A tryptophan on a β-strand stands out amid the many acidic side chains at this site on aminoglycoside 6'-N-acetyltransferase from Rhodobacterales. The binder is an antibody Fv. All structures and changes in binding here come from computation, not experiment.

Target: MQRQASSGLMYEFRPVTRADYDMLREWLGQAHVTPVWGPPEHEIALIDAEIDGGDCKMHIVAKDGEAFAFIQDWCPHLAGVPHFTDTAQGTRAVDTFLGAPNFLGQGHAKAYVRQYAQSLLDGGAPEVVTDPRLTNPRGIAMFRSAGFVPGAIRPCEDGELVQNMHFRRS

Starting design: VH: QVQLKESGPGLVAPSQSLSITCTVSGFSRGKPEDSWIRQPPGKGLEWLGVILFYATKIYNSAFLSRLSISKDNSKSQVFLKMNSLQTDDTAIYYCVRSYGPDDIVWGAGTTVTVSS VL: DVLMTQTPLSLPVSLGDQASISCRSSQSLVDSSGDSLLEWYLQKPGQSPQLLIYKASNRLSGVPDRFSGSGSGTDFTLKINRVEAEDLGLYYCFQSRHWPHTFGGGTKLEIK

Binder residues are marked VH or VL and numbered sequentially along each chain; unmarked residues are the target's. Each candidate is made from, and compared with, the reference: the best design so far.

## Candidate 1

Problem: VL Ser33 rests against Glu41. True or false: VL p.Ser33Thr strengthens predicted binding.

Solution: False; predicted binding weakens, so the reference stands. No reliable pose emerges to explain why an added methyl group hurts.

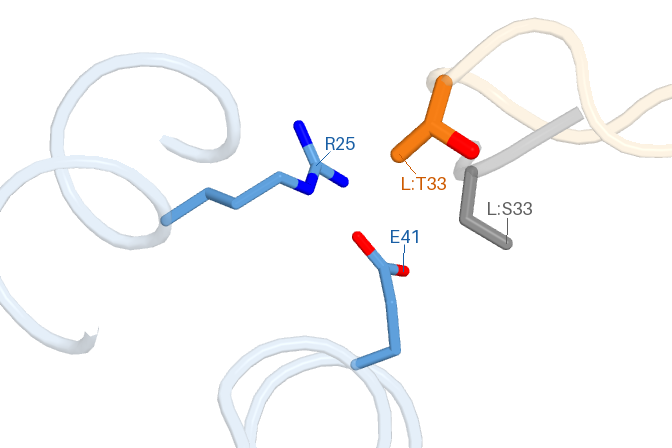
VL p.Ser33Thr near Arg25 and Glu41, with the old side chain gray, the new one orange and target residues blue. Each close-up shows one of several predicted models, with close polar atoms joined by dashes; the text follows the consensus of the predictions, so the two can differ.

## Candidate 2

Problem: VH Tyr54, in CDR-H2, nestles against Glu50, Cys56 and Trp74. Should VH p.Tyr54Ile go into affinity maturation?

Solution: No; it is predicted to undermine binding severely. The pose is uncertain, but branched isoleucine probably cannot reproduce a broad aromatic face beside Trp74.

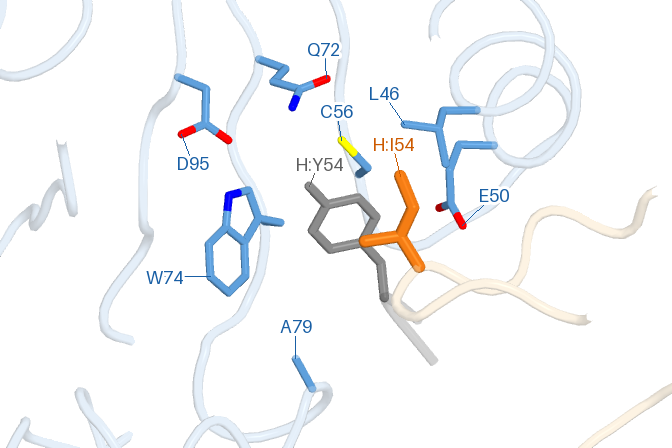
VH p.Tyr54Ile with Glu50, Cys56, Gln72 and Trp74.

## Candidate 3

Problem: VH Tyr54 contacts Glu50, Cys56 and Trp74, while VL Ser32 hydrogen-bonds to Arg25. Is the binder worse after VH p.Tyr54Val/VL p.Ser32Met?

Solution: Yes, it is predicted to bind far worse and is dropped. There is no dependable pose; losing the ring, the serine hydroxyl or both could be responsible.

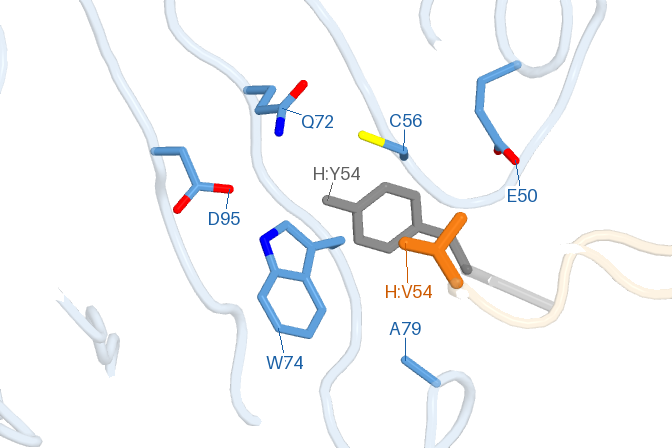
VH p.Tyr54Val, overlaid on the reference pose near Glu50, Cys56 and Trp74.

## Candidate 4

Problem: VH Thr56 hydrogen-bonds to Glu50 and touches Gly54; VL Ser33 meets Glu41. Does VH p.Thr56Ala/VL p.Ser33Tyr make a better or a worse binder?

Solution: A much worse one, by prediction, and it is discarded. The complex cannot be placed confidently. Alanine lacks threonine's hydroxyl and tyrosine may crowd Glu41, but their effects cannot be separated.

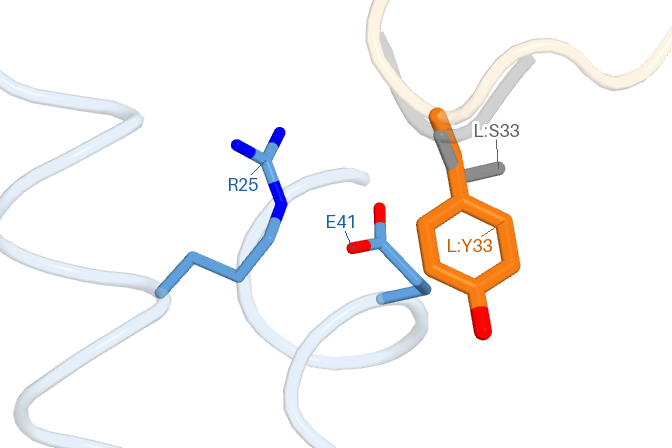
VL p.Ser33Tyr, overlaid on the reference pose near Arg25 and Glu41.

## Candidate 5

Problem: VH Arg29 grazes Asp158. Say whether VH p.Arg29Pro gains or loses affinity.

Solution: Neither; computed affinity is about the same, and the reference stays. Proline also grazes Asp158. Packing gained at Glu157 and Asp158 may offset packing lost at Val81 and Glu41.

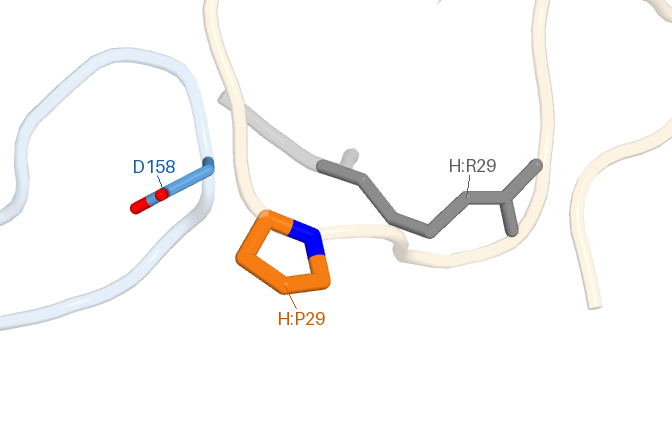
VH p.Arg29Pro beside Asp158, with the old binder laid onto the new pose.

## Candidate 6

Problem: VH Lys31 just reaches Glu157. True or false: VH p.Lys31Pro strengthens predicted binding.

Solution: False; predicted binding falls sharply, so lysine stays. No trustworthy pose results, and so faint a contact hardly explains the loss. Proline may distort CDR-H1 here, or the positive charge may matter near this acidic surface.

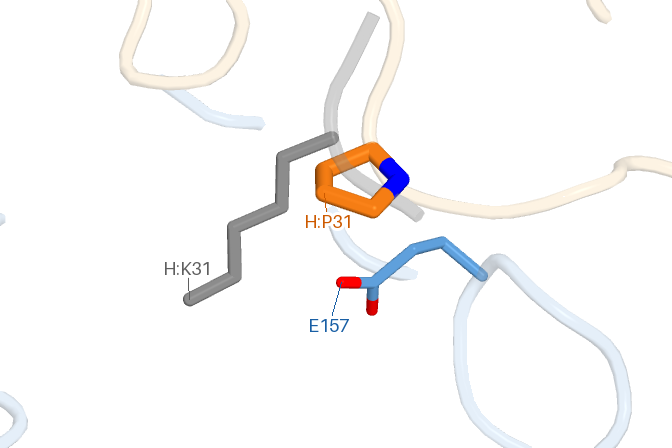
VH p.Lys31Pro, overlaid on the reference pose near Glu157.

## Candidate 7

Problem: Neither VH Glu33 nor VH Ile58 touches the target consistently. Should VH p.Glu33Trp/p.Ile58Met go into affinity maturation?

Solution: Yes; the pair greatly boosts modelled binding, and this candidate becomes the reference. VH Trp33 lies across His42, Ala45 and Leu46, while VH Met58 brushes Ala49. The VH Lys31 backbone gains a hydrogen bond to His42, VH Leu52 meets Leu46 and VH Phe27 meets Asp158, though VL Ser33 leaves Glu41. Covering a largely nonpolar helix face with a big ring plausibly helps, but neither replacement is tested alone.

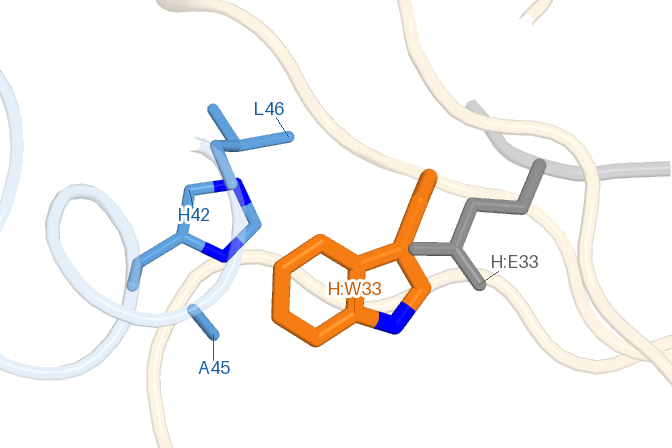
VH p.Glu33Trp with His42, Ala45 and Leu46.

## Candidate 8

Problem: VH Arg29 now skims Pro35 and Asp158. Is the binder worse after VH p.Arg29Pro in this background?

Solution: No, it is predicted to bind about the same, and the reference is unchanged. Proline skims only Asp158, and VH Gly100 loses its backbone hydrogen bond to His42. The replaced side chain seems peripheral in both backgrounds.

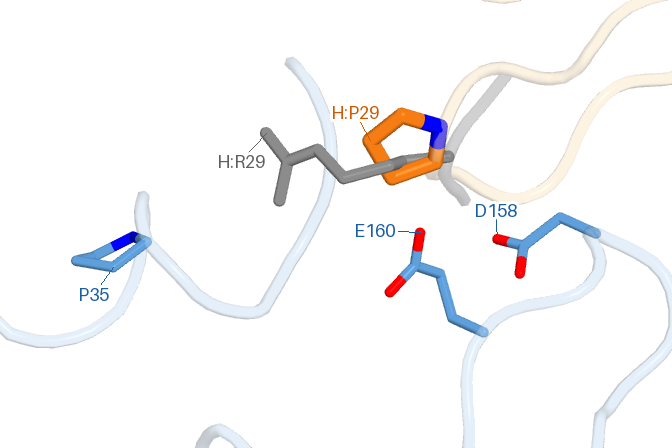
VH p.Arg29Pro with Pro35, Asp158 and Glu160.

## Candidate 9

Problem: VH Phe53 contacts Val81 and Glu157; VH Tyr54 contacts Glu50, Cys56 and Trp74 and hydrogen-bonds to Gln72. Does VH p.Phe53Leu/p.Tyr54Trp make a better or a worse binder?

Solution: Neither; predicted binding stays comparable, and the pair is not adopted. Leucine makes only glancing contacts. Tryptophan loses the Gln72 bond but keeps the packing and adds Leu46, while VL Ser33 and VL Asp35 engage Arg25. Another aromatic ring seems acceptable, although gains may mask losses.

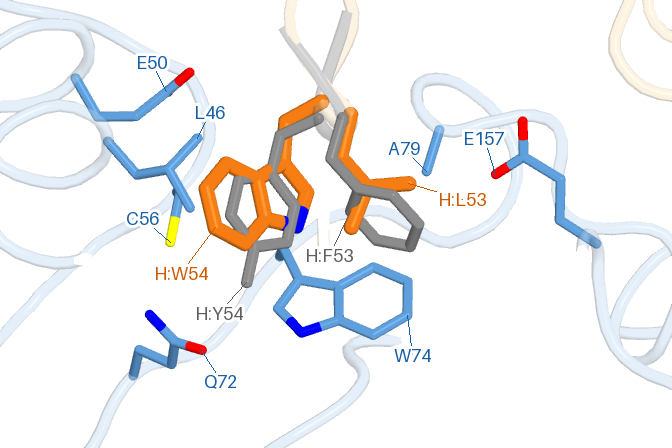
VH p.Phe53Leu/p.Tyr54Trp with Leu46, Glu50, Cys56, Trp74 and Glu157.

## Candidate 10

Problem: VH Gly100, in CDR-H3, makes a backbone hydrogen bond to His42. Say whether VH p.Gly100Ser gains or loses affinity.

Solution: It gains predicted affinity and becomes the reference. Serine lightly touches Pro39, and VH Tyr99 now supplies the backbone bond to His42. Being less flexible than glycine, serine may settle the loop into a better shape.

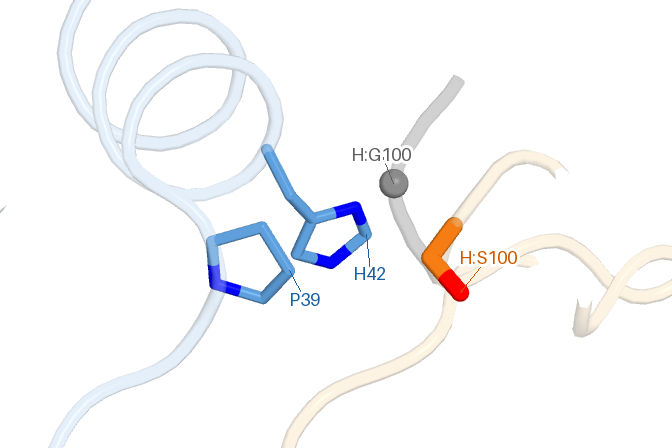
VH p.Gly100Ser with Pro39 and His42.

## Candidate 11

Problem: VH Tyr54 still engages Glu50, Cys56, Gln72 and Trp74; VL Asp35 sits near the like-charged Glu41. True or false: VH p.Tyr54Leu/VL p.Asp35Tyr strengthens predicted binding.

Solution: False; predicted binding weakens, and neither replacement is kept. Leucine retains Cys56 and Trp74 but loses Glu50 and Gln72, and VL Tyr35 scarcely reaches Glu41. Among other shifts, VH Lys31 switches its salt bridge from Asp95 to Glu43. Losing the VH ring may outweigh any relief of repulsion, though the effects are entangled.

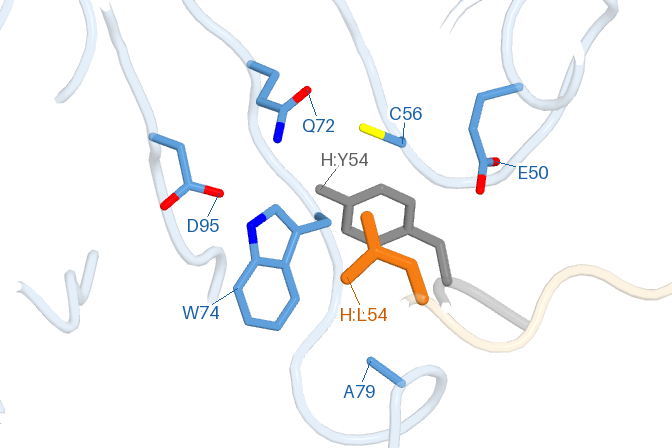
VH p.Tyr54Leu with Glu50, Cys56, Gln72 and Trp74.

## Candidate 12

Problem: VL Lys55, in CDR-L2, lies against Glu41 and forms a salt bridge with it. Should VL p.Lys55Tyr go into affinity maturation?

Solution: No; it is expected to undermine binding. Tyrosine touches and hydrogen-bonds to Glu41, but VH Tyr99 loses packing against Pro39 and His42, and VH Lys31 again trades Asp95 for Glu43. Lysine's charge may be offsetting the repulsion of Glu41 by VL Asp31 and VL Asp35.

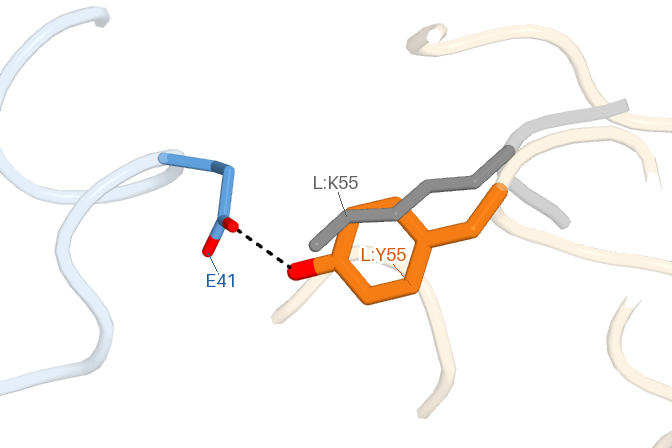
VL p.Lys55Tyr with Glu41.

## Candidate 13

Problem: VH Phe53 presses against Trp74, Val81 and Glu157; VL Ser32 leans on Asp22 and hydrogen-bonds to it and Arg25. Is the binder worse after VH p.Phe53Leu/VL p.Ser32Thr?

Solution: Yes, modelled binding is far worse, and the reference holds. Leucine merely brushes Ala79 and Glu157. Threonine touches both partners but loses the Asp22 bond, and VH Lys31 and VH Tyr99 shift as in candidate 12. The same leucine is tolerated in candidate 9, so threonine may be costly here, or tryptophan may compensate there.

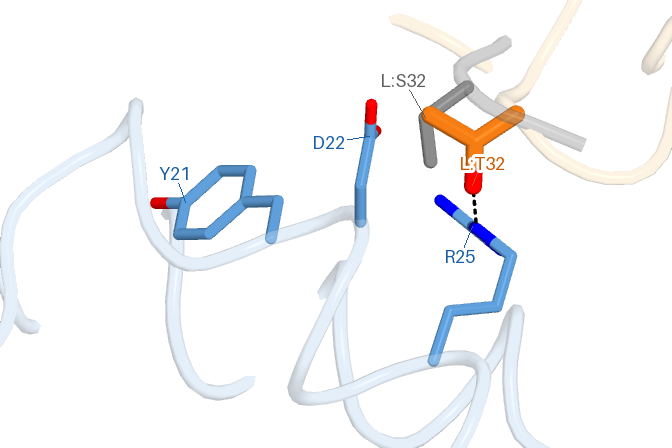
VL p.Ser32Thr with Tyr21, Asp22 and Arg25.

## Candidate 14

Problem: VL Asp31 packs against Arg25 in a salt bridge, but also lies near Glu41. Does VL p.Asp31Asn make a better or a worse binder?

Solution: A better binder, by prediction, and it becomes the reference. Asparagine still touches Arg25 and now hydrogen-bonds to Glu41, which VL Lys55 releases. Turning repulsion into a hydrogen bond, with little change in shape, apparently outweighs the lost salt bridges.

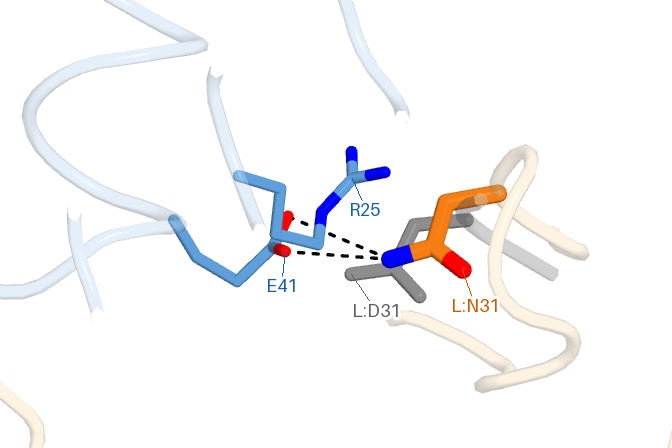
VL p.Asp31Asn with Arg25 and Glu41.

## What the target favors

Candidate 14 is the best overall, with predicted binding far better than the start. It carries VH p.Glu33Trp/p.Ile58Met/p.Gly100Ser and VL p.Asp31Asn.

Final design: VH: QVQLKESGPGLVAPSQSLSITCTVSGFSRGKPWDSWIRQPPGKGLEWLGVILFYATKMYNSAFLSRLSISKDNSKSQVFLKMNSLQTDDTAIYYCVRSYSPDDIVWGAGTTVTVSS VL: DVLMTQTPLSLPVSLGDQASISCRSSQSLVNSSGDSLLEWYLQKPGQSPQLLIYKASNRLSGVPDRFSGSGSGTDFTLKINRVEAEDLGLYYCFQSRHWPHTFGGGTKLEIK

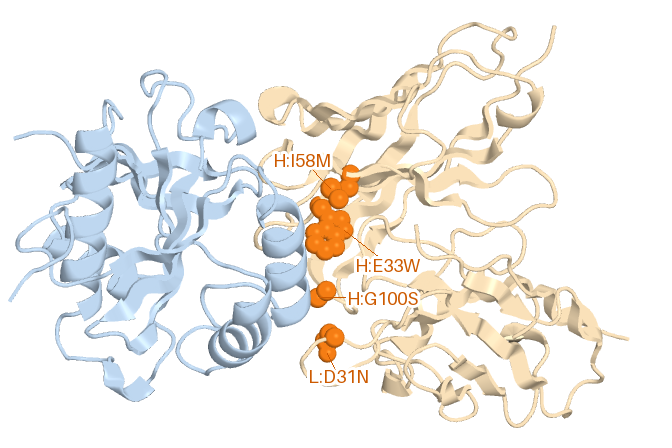
The final complex, with the target pale blue, the binder pale orange and side chains that differ from the start as orange spheres.

The predictions favor an aromatic core: VH Tyr54 against Glu50, Cys56 and Trp74, VH Phe53 against Trp74, Val81 and Glu157, and VH Trp33, introduced together with VH Met58, across His42, Ala45 and Leu46. In CDR-H3 they prefer VH Ser100 to glycine, with VH Tyr99 engaging His42.

Around that core they favor compact hydrogen-bonding side chains: VH Thr56 at Glu50, VL Ser32 at Arg25 and neutral VL Asn31 at Glu41. They disfavor aliphatic replacements for VH Tyr54, proline for VH Lys31, tyrosine for VL Lys55, added bulk at VL Ser33 and an acidic aspartate at VL position 31.